The target was a lasso peptide biosynthesis PqqD family chaperone from Actinomadura.

Target sequence: MAQVFRLSGDIARTATEYGEVLLDERRGRYFRLSRTAAVIVGLLEDGGDVPGTARELHERYGIAEDRARADIAGLLARLRDLGLVAS

Starting antibody Fv, numbered sequentially along each chain: VH: EVQLLESGGGLVQPGGSLRLSCAVSGITVSDYDMNWVRQAPGKGLEWIGIIYSNGYTLYATWAKGRFTISRDNSKNTVYLQMNSLRAEDTAVYYCARQLKSDVKTDAMDLWGQGTLVTVSS VL: DIQMTQSPSSVSASVGDRVTITCQSSPSVRVSFASWYQQKPGKAPKLLIYEDSKLQSGVPSRFSGSGSGTDFTLTISSLQPEDFATYYCGGLVIPPREYTFGGGTKVEIK

Backbone model:
Amino acid sequence: MAQVFRLSGDIARTATEYGEVLLDERRGRYFRLSRTAAVIVGLLEDGGDVPGTARELHERYGIAEDRARADIAGLLARLRDLGLVAS
Amino acid sequence: EVQLLESGGGLVQPGGSLRLSCAVSGITVSDYDMNWVRQAPGKGLEWIGIIYSNGYTLYATWAKGRFTISRDNSKNTVYLQMNSLRAEDTAVYYCARQLKSDVKTDAMDLWGQGTLVTVSS
Amino acid sequence: DIQMTQSPSSVSASVGDRVTITCQSSPSVRVSFASWYQQKPGKAPKLLIYEDSKLQSGVPSRFSGSGSGTDFTLTISSLQPEDFATYYCGGLVIPPREYTFGGGTKVEIK
């Protein structure tokens, strides 16, 4: 399956002094990403897949790949629950 | 098992200064965003400011310039430095942990019991 | 300027009553997500609801939250003796970017 991760069209991603944020301009919502979450979102939006993103987290930060996959899955579920992912 | 314990409150004269401590146990304080909130006797809650996990600070407009939040990671402690104190600063001061999440939405899920600051004339 | 108006300021109610508390921001700002806190005399606040409607662990299901944007509601479906307390809404208000609490609602026994 060649499904591409994308943030919903109304979501702006920007860097701040305290981390990367997502702005939902339609609903007026503000979300701050953890450092790891910002990396995951960036890699997936650039066309990466979950296994590749997990390997990158392992190589960059030493996170066990099983843990990284669970973290990615949890983040994606969370982003979908918040309405931040394009359908 | 996770605890936040404020200390350093007491009686202080107008114009004085005081540093409050929030000793944190059961977690590493630098993994969390930490807030200071105050409550004058018989009044509502008033947000003072936040120190983010990366060390950046942000304050309510009324607090900026007089109040400073800092953190000492080696002591697992957050501080509130209060200067030029006035009678209206008399309050219970709480530290409060922001709910940790990969996508943060600003709720404060754990509070200390507070420390009383009395600015008396 | 920045306002979160909470109403009513107090309510006198009986055990078993349904209690509704509202929180409204001024039209010039948005509240990112509403949270609701309970505070009993002499105690620290306790988180009840976060992200508008999510129940914090250990909070009874008679508490519920709803709303978005500028209008938020906390409902206690059947008031219990331990629910007599003061309730605060809170949230990140944009613009600017400050956490703000409503003025509080005292729920008292009739």

All structures and outcomes below were computed, and none was confirmed by experiment.

## Candidate 1: heavy D33V

Heavy D33V ranked far lower than the starting design, which remained the incumbent. In CDR-H1, the aspartate had formed a salt bridge with R32 on a target strand. The mutant could not be placed reliably on the target, plausibly because valine offered that arginine neither a charge nor a hydrogen-bond acceptor.

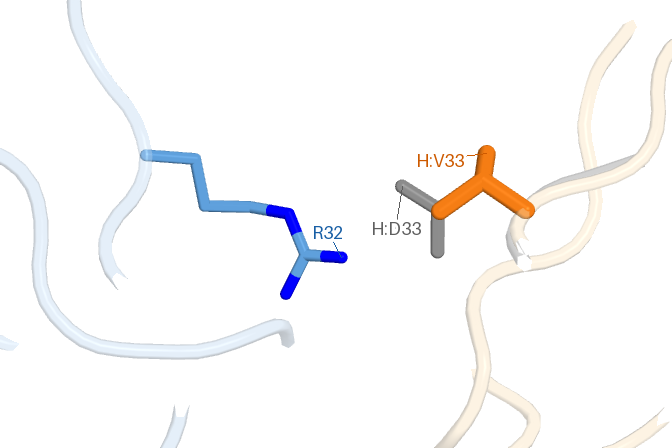
Heavy D33V is overlaid on the earlier pose, with the old side chain in gray, the new one in orange and target R32 in blue. Here and below, any dashes link polar atoms that lie close in one sampled model; only those that persist from model to model count as bonds in the text.

## Candidate 2: heavy Y52R

Heavy Y52R was a much poorer predicted binder and was dropped. The CDR-H2 tyrosine had rested against target Y18 and R32, whereas the arginine variant had no dependable binding mode. Exchanging a flat ring for a positive charge beside target R32 may have both weakened packing and introduced repulsion.

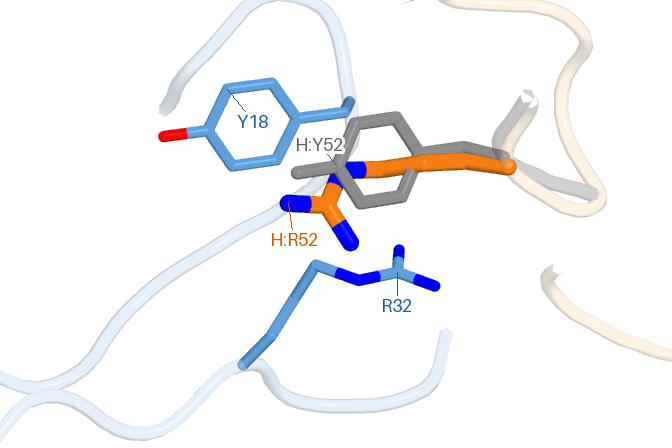
Heavy Y52R is overlaid on the earlier pose with target Y18 and R32.

## Candidate 3: heavy D33I

Heavy D33I was far inferior by the score and was not kept. Like valine, isoleucine could not reproduce the salt bridge to target R32, and the modelled complex was again uncertain. The two hydrophobic replacements together suggested that this site needed the acidic group.

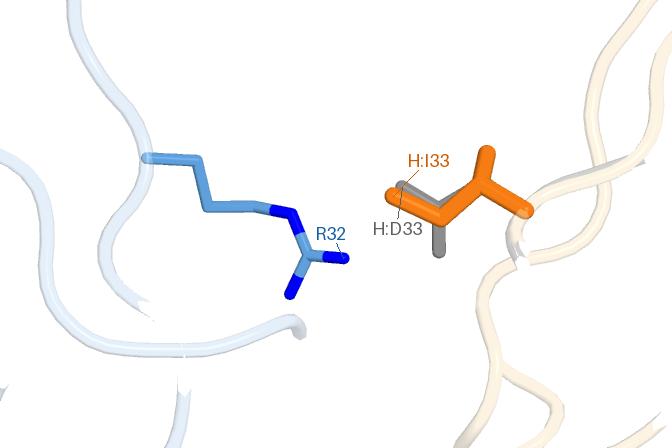
Heavy D33I is overlaid on the earlier pose with target R32.

## Candidate 4: light E51D and D52S

With light E51D and D52S, the design ranked lower, so the incumbent stood. These CDR-L2 residues had formed salt bridges, light E51 with target R78 and light D52 with target R29. The mutations shortened one acid and removed the other, and no trustworthy pose emerged. Poorer pairing with the arginines was a likely cause, although the two effects could not be separated.

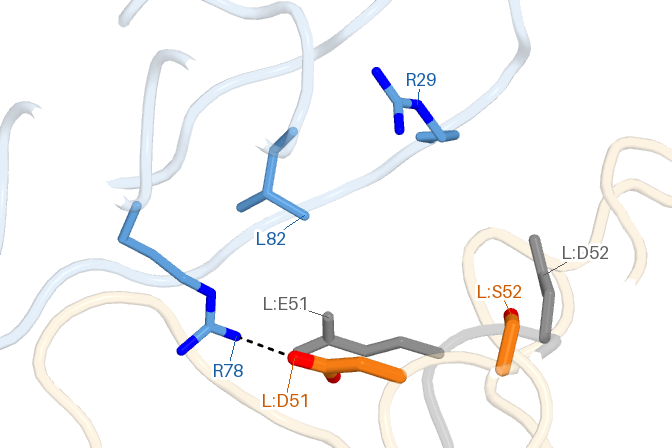
Light E51D and D52S are shown with target R29, R78 and L82.

## Candidate 5: heavy Y56H

Heavy Y56H was about level with the incumbent by the score and did not replace it. The CDR-H2 tyrosine had packed against E17 and Y18 in a target loop. Histidine lost the contact with target Y18 but stayed against target E17 and added a hydrogen bond to its backbone. The polar gain apparently offset the reduced packing.

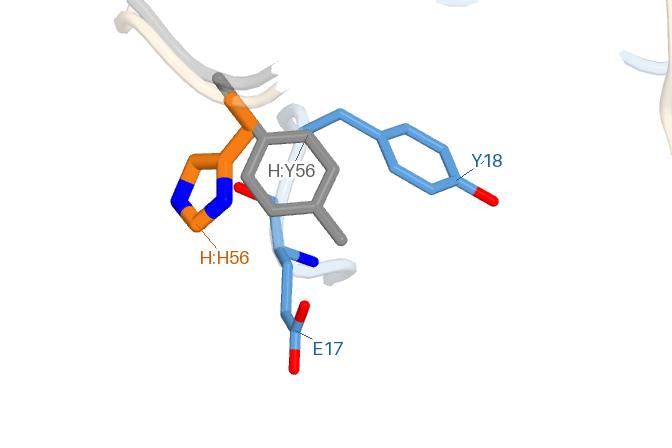
Heavy Y56H is shown with target E17 and Y18.

## Candidate 6: light R30L

By the model, light R30L was much less likely to bind, and it was set aside. The CDR-L1 arginine had only grazed target G28, yet the leucine variant could not be positioned with any certainty. So marginal a contact did not explain so large a drop.

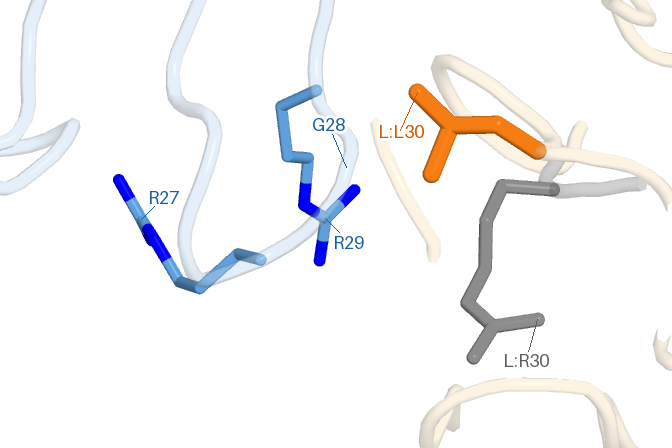
Light R30L is overlaid on the earlier pose with target R27, G28 and R29.

## Candidate 7: light R30G

Light R30G ranked far below the incumbent and was discarded. Removing the side chain also left the pose unresolved. Because neither leucine nor glycine could stand in for it, the arginine may have contributed through its charge or by shaping CDR-L1, beyond its faint contact with target G28.

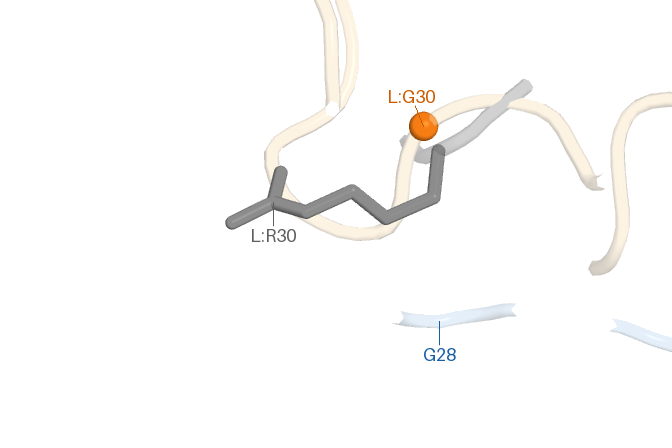
Light R30G is overlaid on the earlier pose with target G28.

## Candidate 8: heavy D102N

Heavy D102N made a far poorer predicted binder, leaving the incumbent in place. In CDR-H3, the aspartate had hydrogen-bonded to target S34, both backbone to backbone and through a second bond, and had lain against target A37. Asparagine has nearly the same shape, yet it gave no reliable complex. This pointed to a need for the negative charge or for two acceptor oxygens.

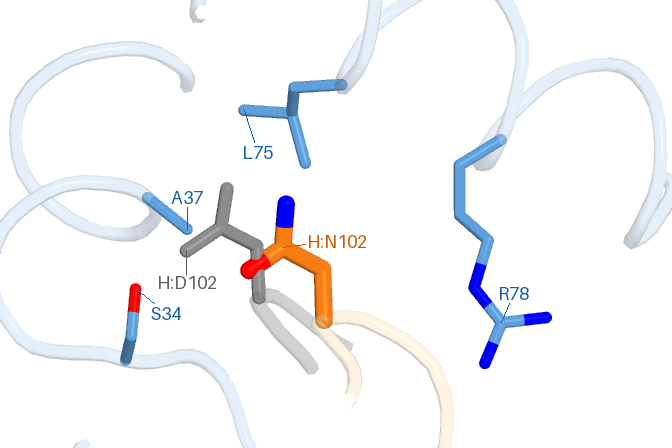
Heavy D102N is overlaid on the earlier pose with target S34, A37, L75 and R78.

## Candidate 9: heavy V103A

Heavy V103A was markedly inferior by the score and was rejected. This CDR-H3 valine had sat between target strand residues F31 and L33 and helix residues R78 and L82, with its backbone hydrogen-bonded to R78. The alanine variant had no well-defined pose. A lone methyl group probably left this largely hydrophobic pocket underfilled.

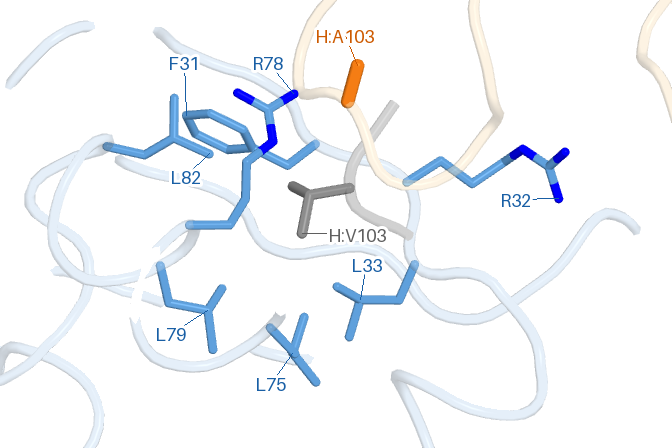
Heavy V103A is overlaid on the earlier pose with target F31, L33, R78, L82 and their neighbors.

## Candidate 10: light V31I

Light V31I ranked higher and became the incumbent. In CDR-L1, valine had scarcely reached target G28. With isoleucine, the backbone at this position hydrogen-bonded to target R29 and to the backbones of target G28 and Y30. Light R30 also gained a salt bridge with target E25, while light S32 lost its bond to the target Y30 backbone and heavy D102 its packing against target A37. Since the new bonds at the mutated site came from the main chain, the larger side chain probably acted by repositioning the loop along the target strand.

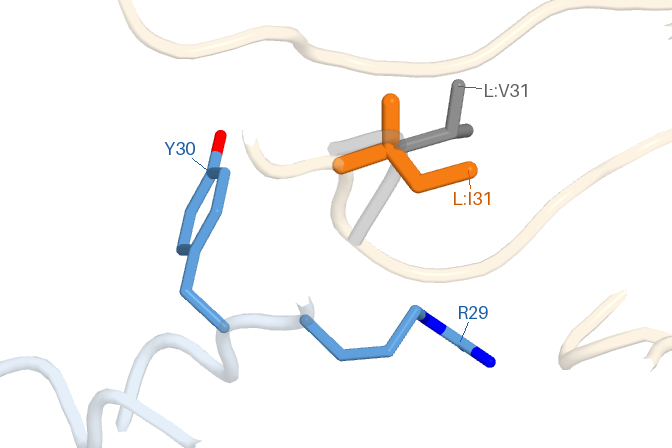
Light V31I is shown with target R29 and Y30, with the old binder overlaid on the new pose.

## Candidate 11: light S32T

Light S32T, added to V31I, gave a better predicted binder and was carried forward. The CDR-L1 serine had packed against target Y30 and made a backbone hydrogen bond to target R29. Threonine instead bonded to the target Y30 backbone and packed against target F31, plausibly helped by its extra methyl group. Heavy Q98 gained a hydrogen bond to target R32. Light I31 lost its bonds to target G28 and R29, and light R30 its salt bridge, so those contacts appeared dispensable.

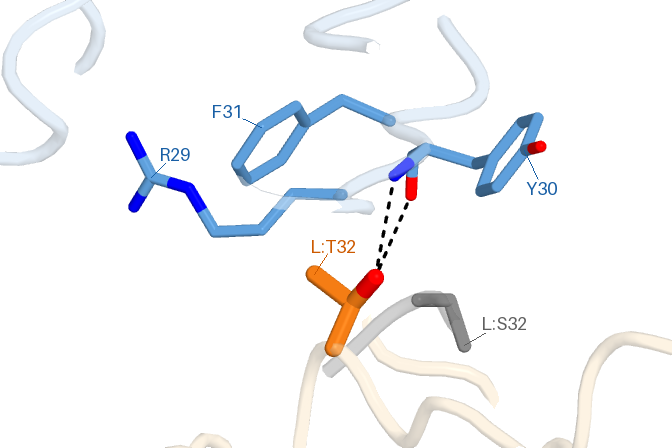
Light S32T is shown with target R29, Y30 and F31.

## Candidate 12: heavy L58Y and K104Q

Heavy L58Y with K104Q was inferior by the score, and neither mutation was retained. Heavy position 58, in CDR-H2, made no persistent target contact with either side chain. In CDR-H3, glutamine preserved the lysine's backbone hydrogen bond and packing with target R32 and removed a like-charge pairing with it, but no longer touched target S34. Heavy Q98 lost its bond to target R32. New hydrogen bonds from heavy S101 to target R78 and from light R97 to target Y18 evidently did not compensate.

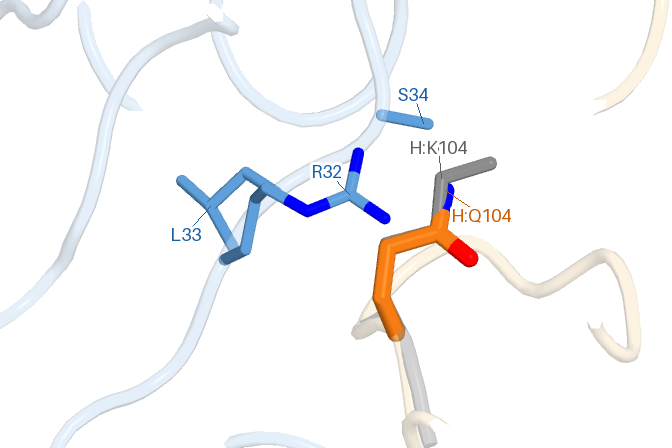
Heavy K104Q is shown with target R32, L33 and S34.

## Candidate 13: heavy K104Q

On its own, heavy K104Q also ranked below the incumbent and was dropped. Packing against target S34 and the bond from heavy Q98 to target R32 again disappeared, while heavy L58 came into contact with target Y18. The glutamine was therefore sufficient to lower the ranking without L58Y. Any relief of repulsion from target R32 seemed to matter less than what the lysine supplied.

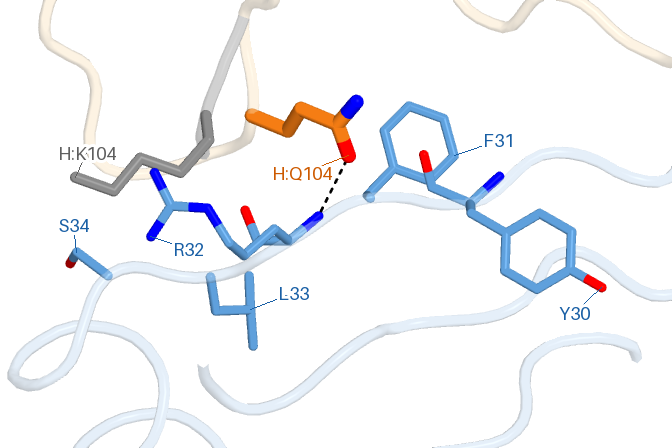
Heavy K104Q is shown with target Y30, F31, R32, L33 and S34.

## Candidate 14: heavy Y52F and Y56K

Combining heavy Y52F and Y56K made binding much less likely, by the model, and the incumbent was unchanged. Phenylalanine retained the packing against target Y18 and R32. Lysine touched target Y18 but, despite its complementary charge, lost contact with target E17. The comparable ranking of heavy Y56H, which had kept that contact, made its loss a possible cause. The missing hydroxyl at heavy position 52 could also have contributed, as neither mutation was tested alone.

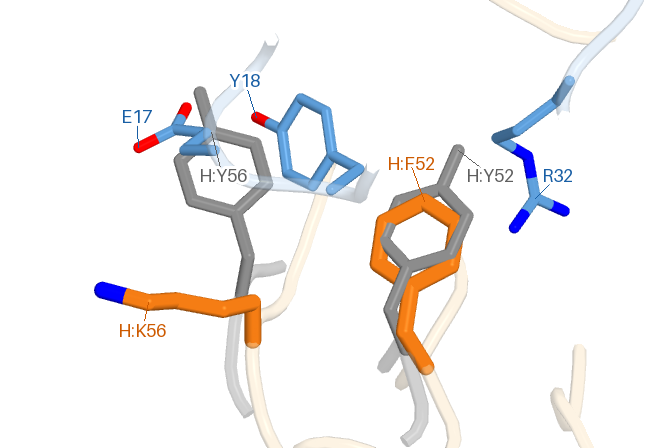
Heavy Y52F and Y56K are shown with target E17, Y18 and R32.

## Candidate 15: light T32S and L92P

Light T32S with L92P was superior by the score and became the new incumbent. The restored serine kept the hydrogen bond to the target Y30 backbone and packed against that residue instead of target F31. In CDR-L3, proline also packed against target Y30, where leucine had made no lasting contact in the previous incumbent.

Packing was gained between heavy V103 and target L33, heavy T105 and target F31, and light F33 and target R29. Heavy Q98 lost its bond to target R32, and heavy K104 and light F33 lost contact with target S34 and L82, respectively. A rigid proline ring suits an aromatic face and may have steadied the loop, but the gain could be assigned only to the pair.

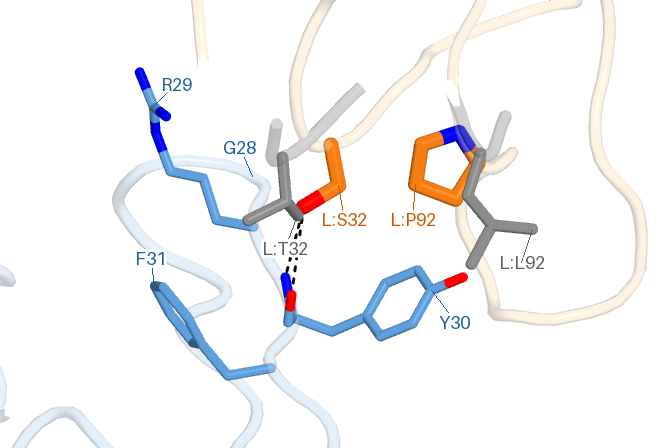
Light T32S and L92P are shown with target G28, R29, Y30 and F31.

## Candidate 16: heavy V103I

Heavy V103I ranked far lower than the incumbent and was not adopted. Isoleucine retained the contacts with target F31 and R78 but touched target L75 and L79 instead of L33 and L82. Heavy D102 traded a hydrogen bond to target S34 for a salt bridge with target R78, and heavy T105 and light F33 lost packing against target F31 and R29, respectively. One extra carbon apparently shifted CDR-H3. Together with the alanine result, this suggested a pocket closely matched to valine.

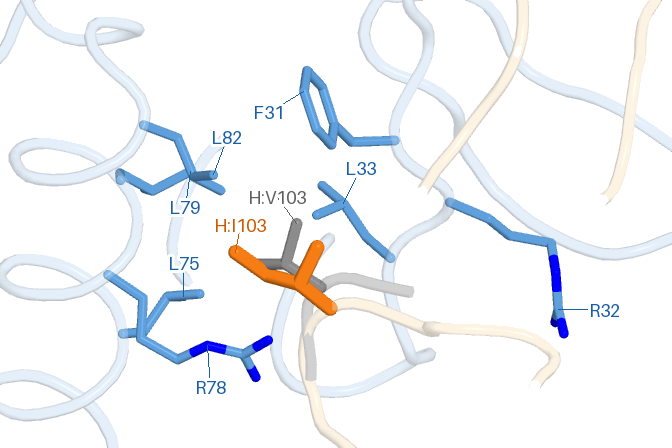
Heavy V103I is shown with target F31, R32, L33, L75, R78, L79 and L82.

## Candidate 17: heavy K104F

Heavy K104F was a much poorer predicted binder, and the incumbent was kept. Phenylalanine maintained the backbone bond and packing with target R32, removed the like-charge pairing and added contacts with target L33 and S34. However, heavy N54 and D102 lost hydrogen bonds to target E17 and S34, respectively, and heavy V103 lost contact with target L82. New salt bridges from heavy D102 to target R78 and from light R30 to target E25 did not make up the difference. With both neutral replacements ranking lower, lysine's charge or long, flexible chain may have helped hold the surrounding arrangement.

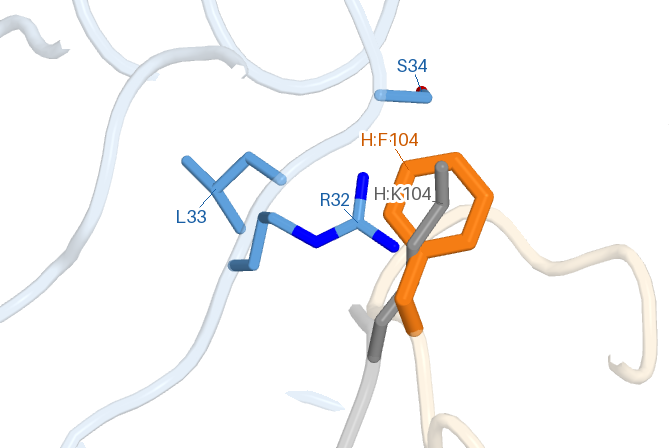
Heavy K104F is shown with target R32, L33 and S34.

## Design outcome and target preferences

Candidate 15 was the best design and ranked far higher than the start. It carried light V31I and L92P, with light position 32 back at serine, and its predicted interface was confident.

Final sequence: VH: EVQLLESGGGLVQPGGSLRLSCAVSGITVSDYDMNWVRQAPGKGLEWIGIIYSNGYTLYATWAKGRFTISRDNSKNTVYLQMNSLRAEDTAVYYCARQLKSDVKTDAMDLWGQGTLVTVSS VL: DIQMTQSPSSVSASVGDRVTITCQSSPSVRISFASWYQQKPGKAPKLLIYEDSKLQSGVPSRFSGSGSGTDFTLTISSLQPEDFATYYCGGPVIPPREYTFGGGTKVEIK

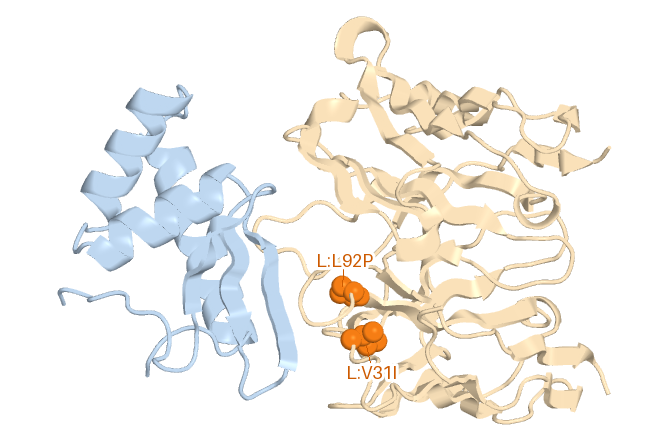
The final complex is shown with the target in pale blue, the binder in pale orange and side chains that differ from the start as orange spheres.

The predictions favored acidic partners for the target's arginines. Heavy D33 and D106 paired with target R32, light E51 with target R78 and light D52 with target R29. They also favored a closely fitted CDR-H3, with aspartate at heavy 102 bonding to target S34, valine at heavy 103 filling the pocket between strand and helix, and lysine at heavy 104 lying along target R32.

Around target E17 and Y18, the preferred residues were tyrosine at heavy 52 and either tyrosine or histidine at heavy 56. The gains came from the light chain near target Y30, where the best combination was isoleucine at light 31, a small hydroxyl side chain at light 32 and proline at light 92.

The predictions argued against removing the interface acids, resizing heavy V103, placing arginine at heavy 52 or neutralizing heavy K104. They also disfavored replacing light R30, despite its sparse contact with the target.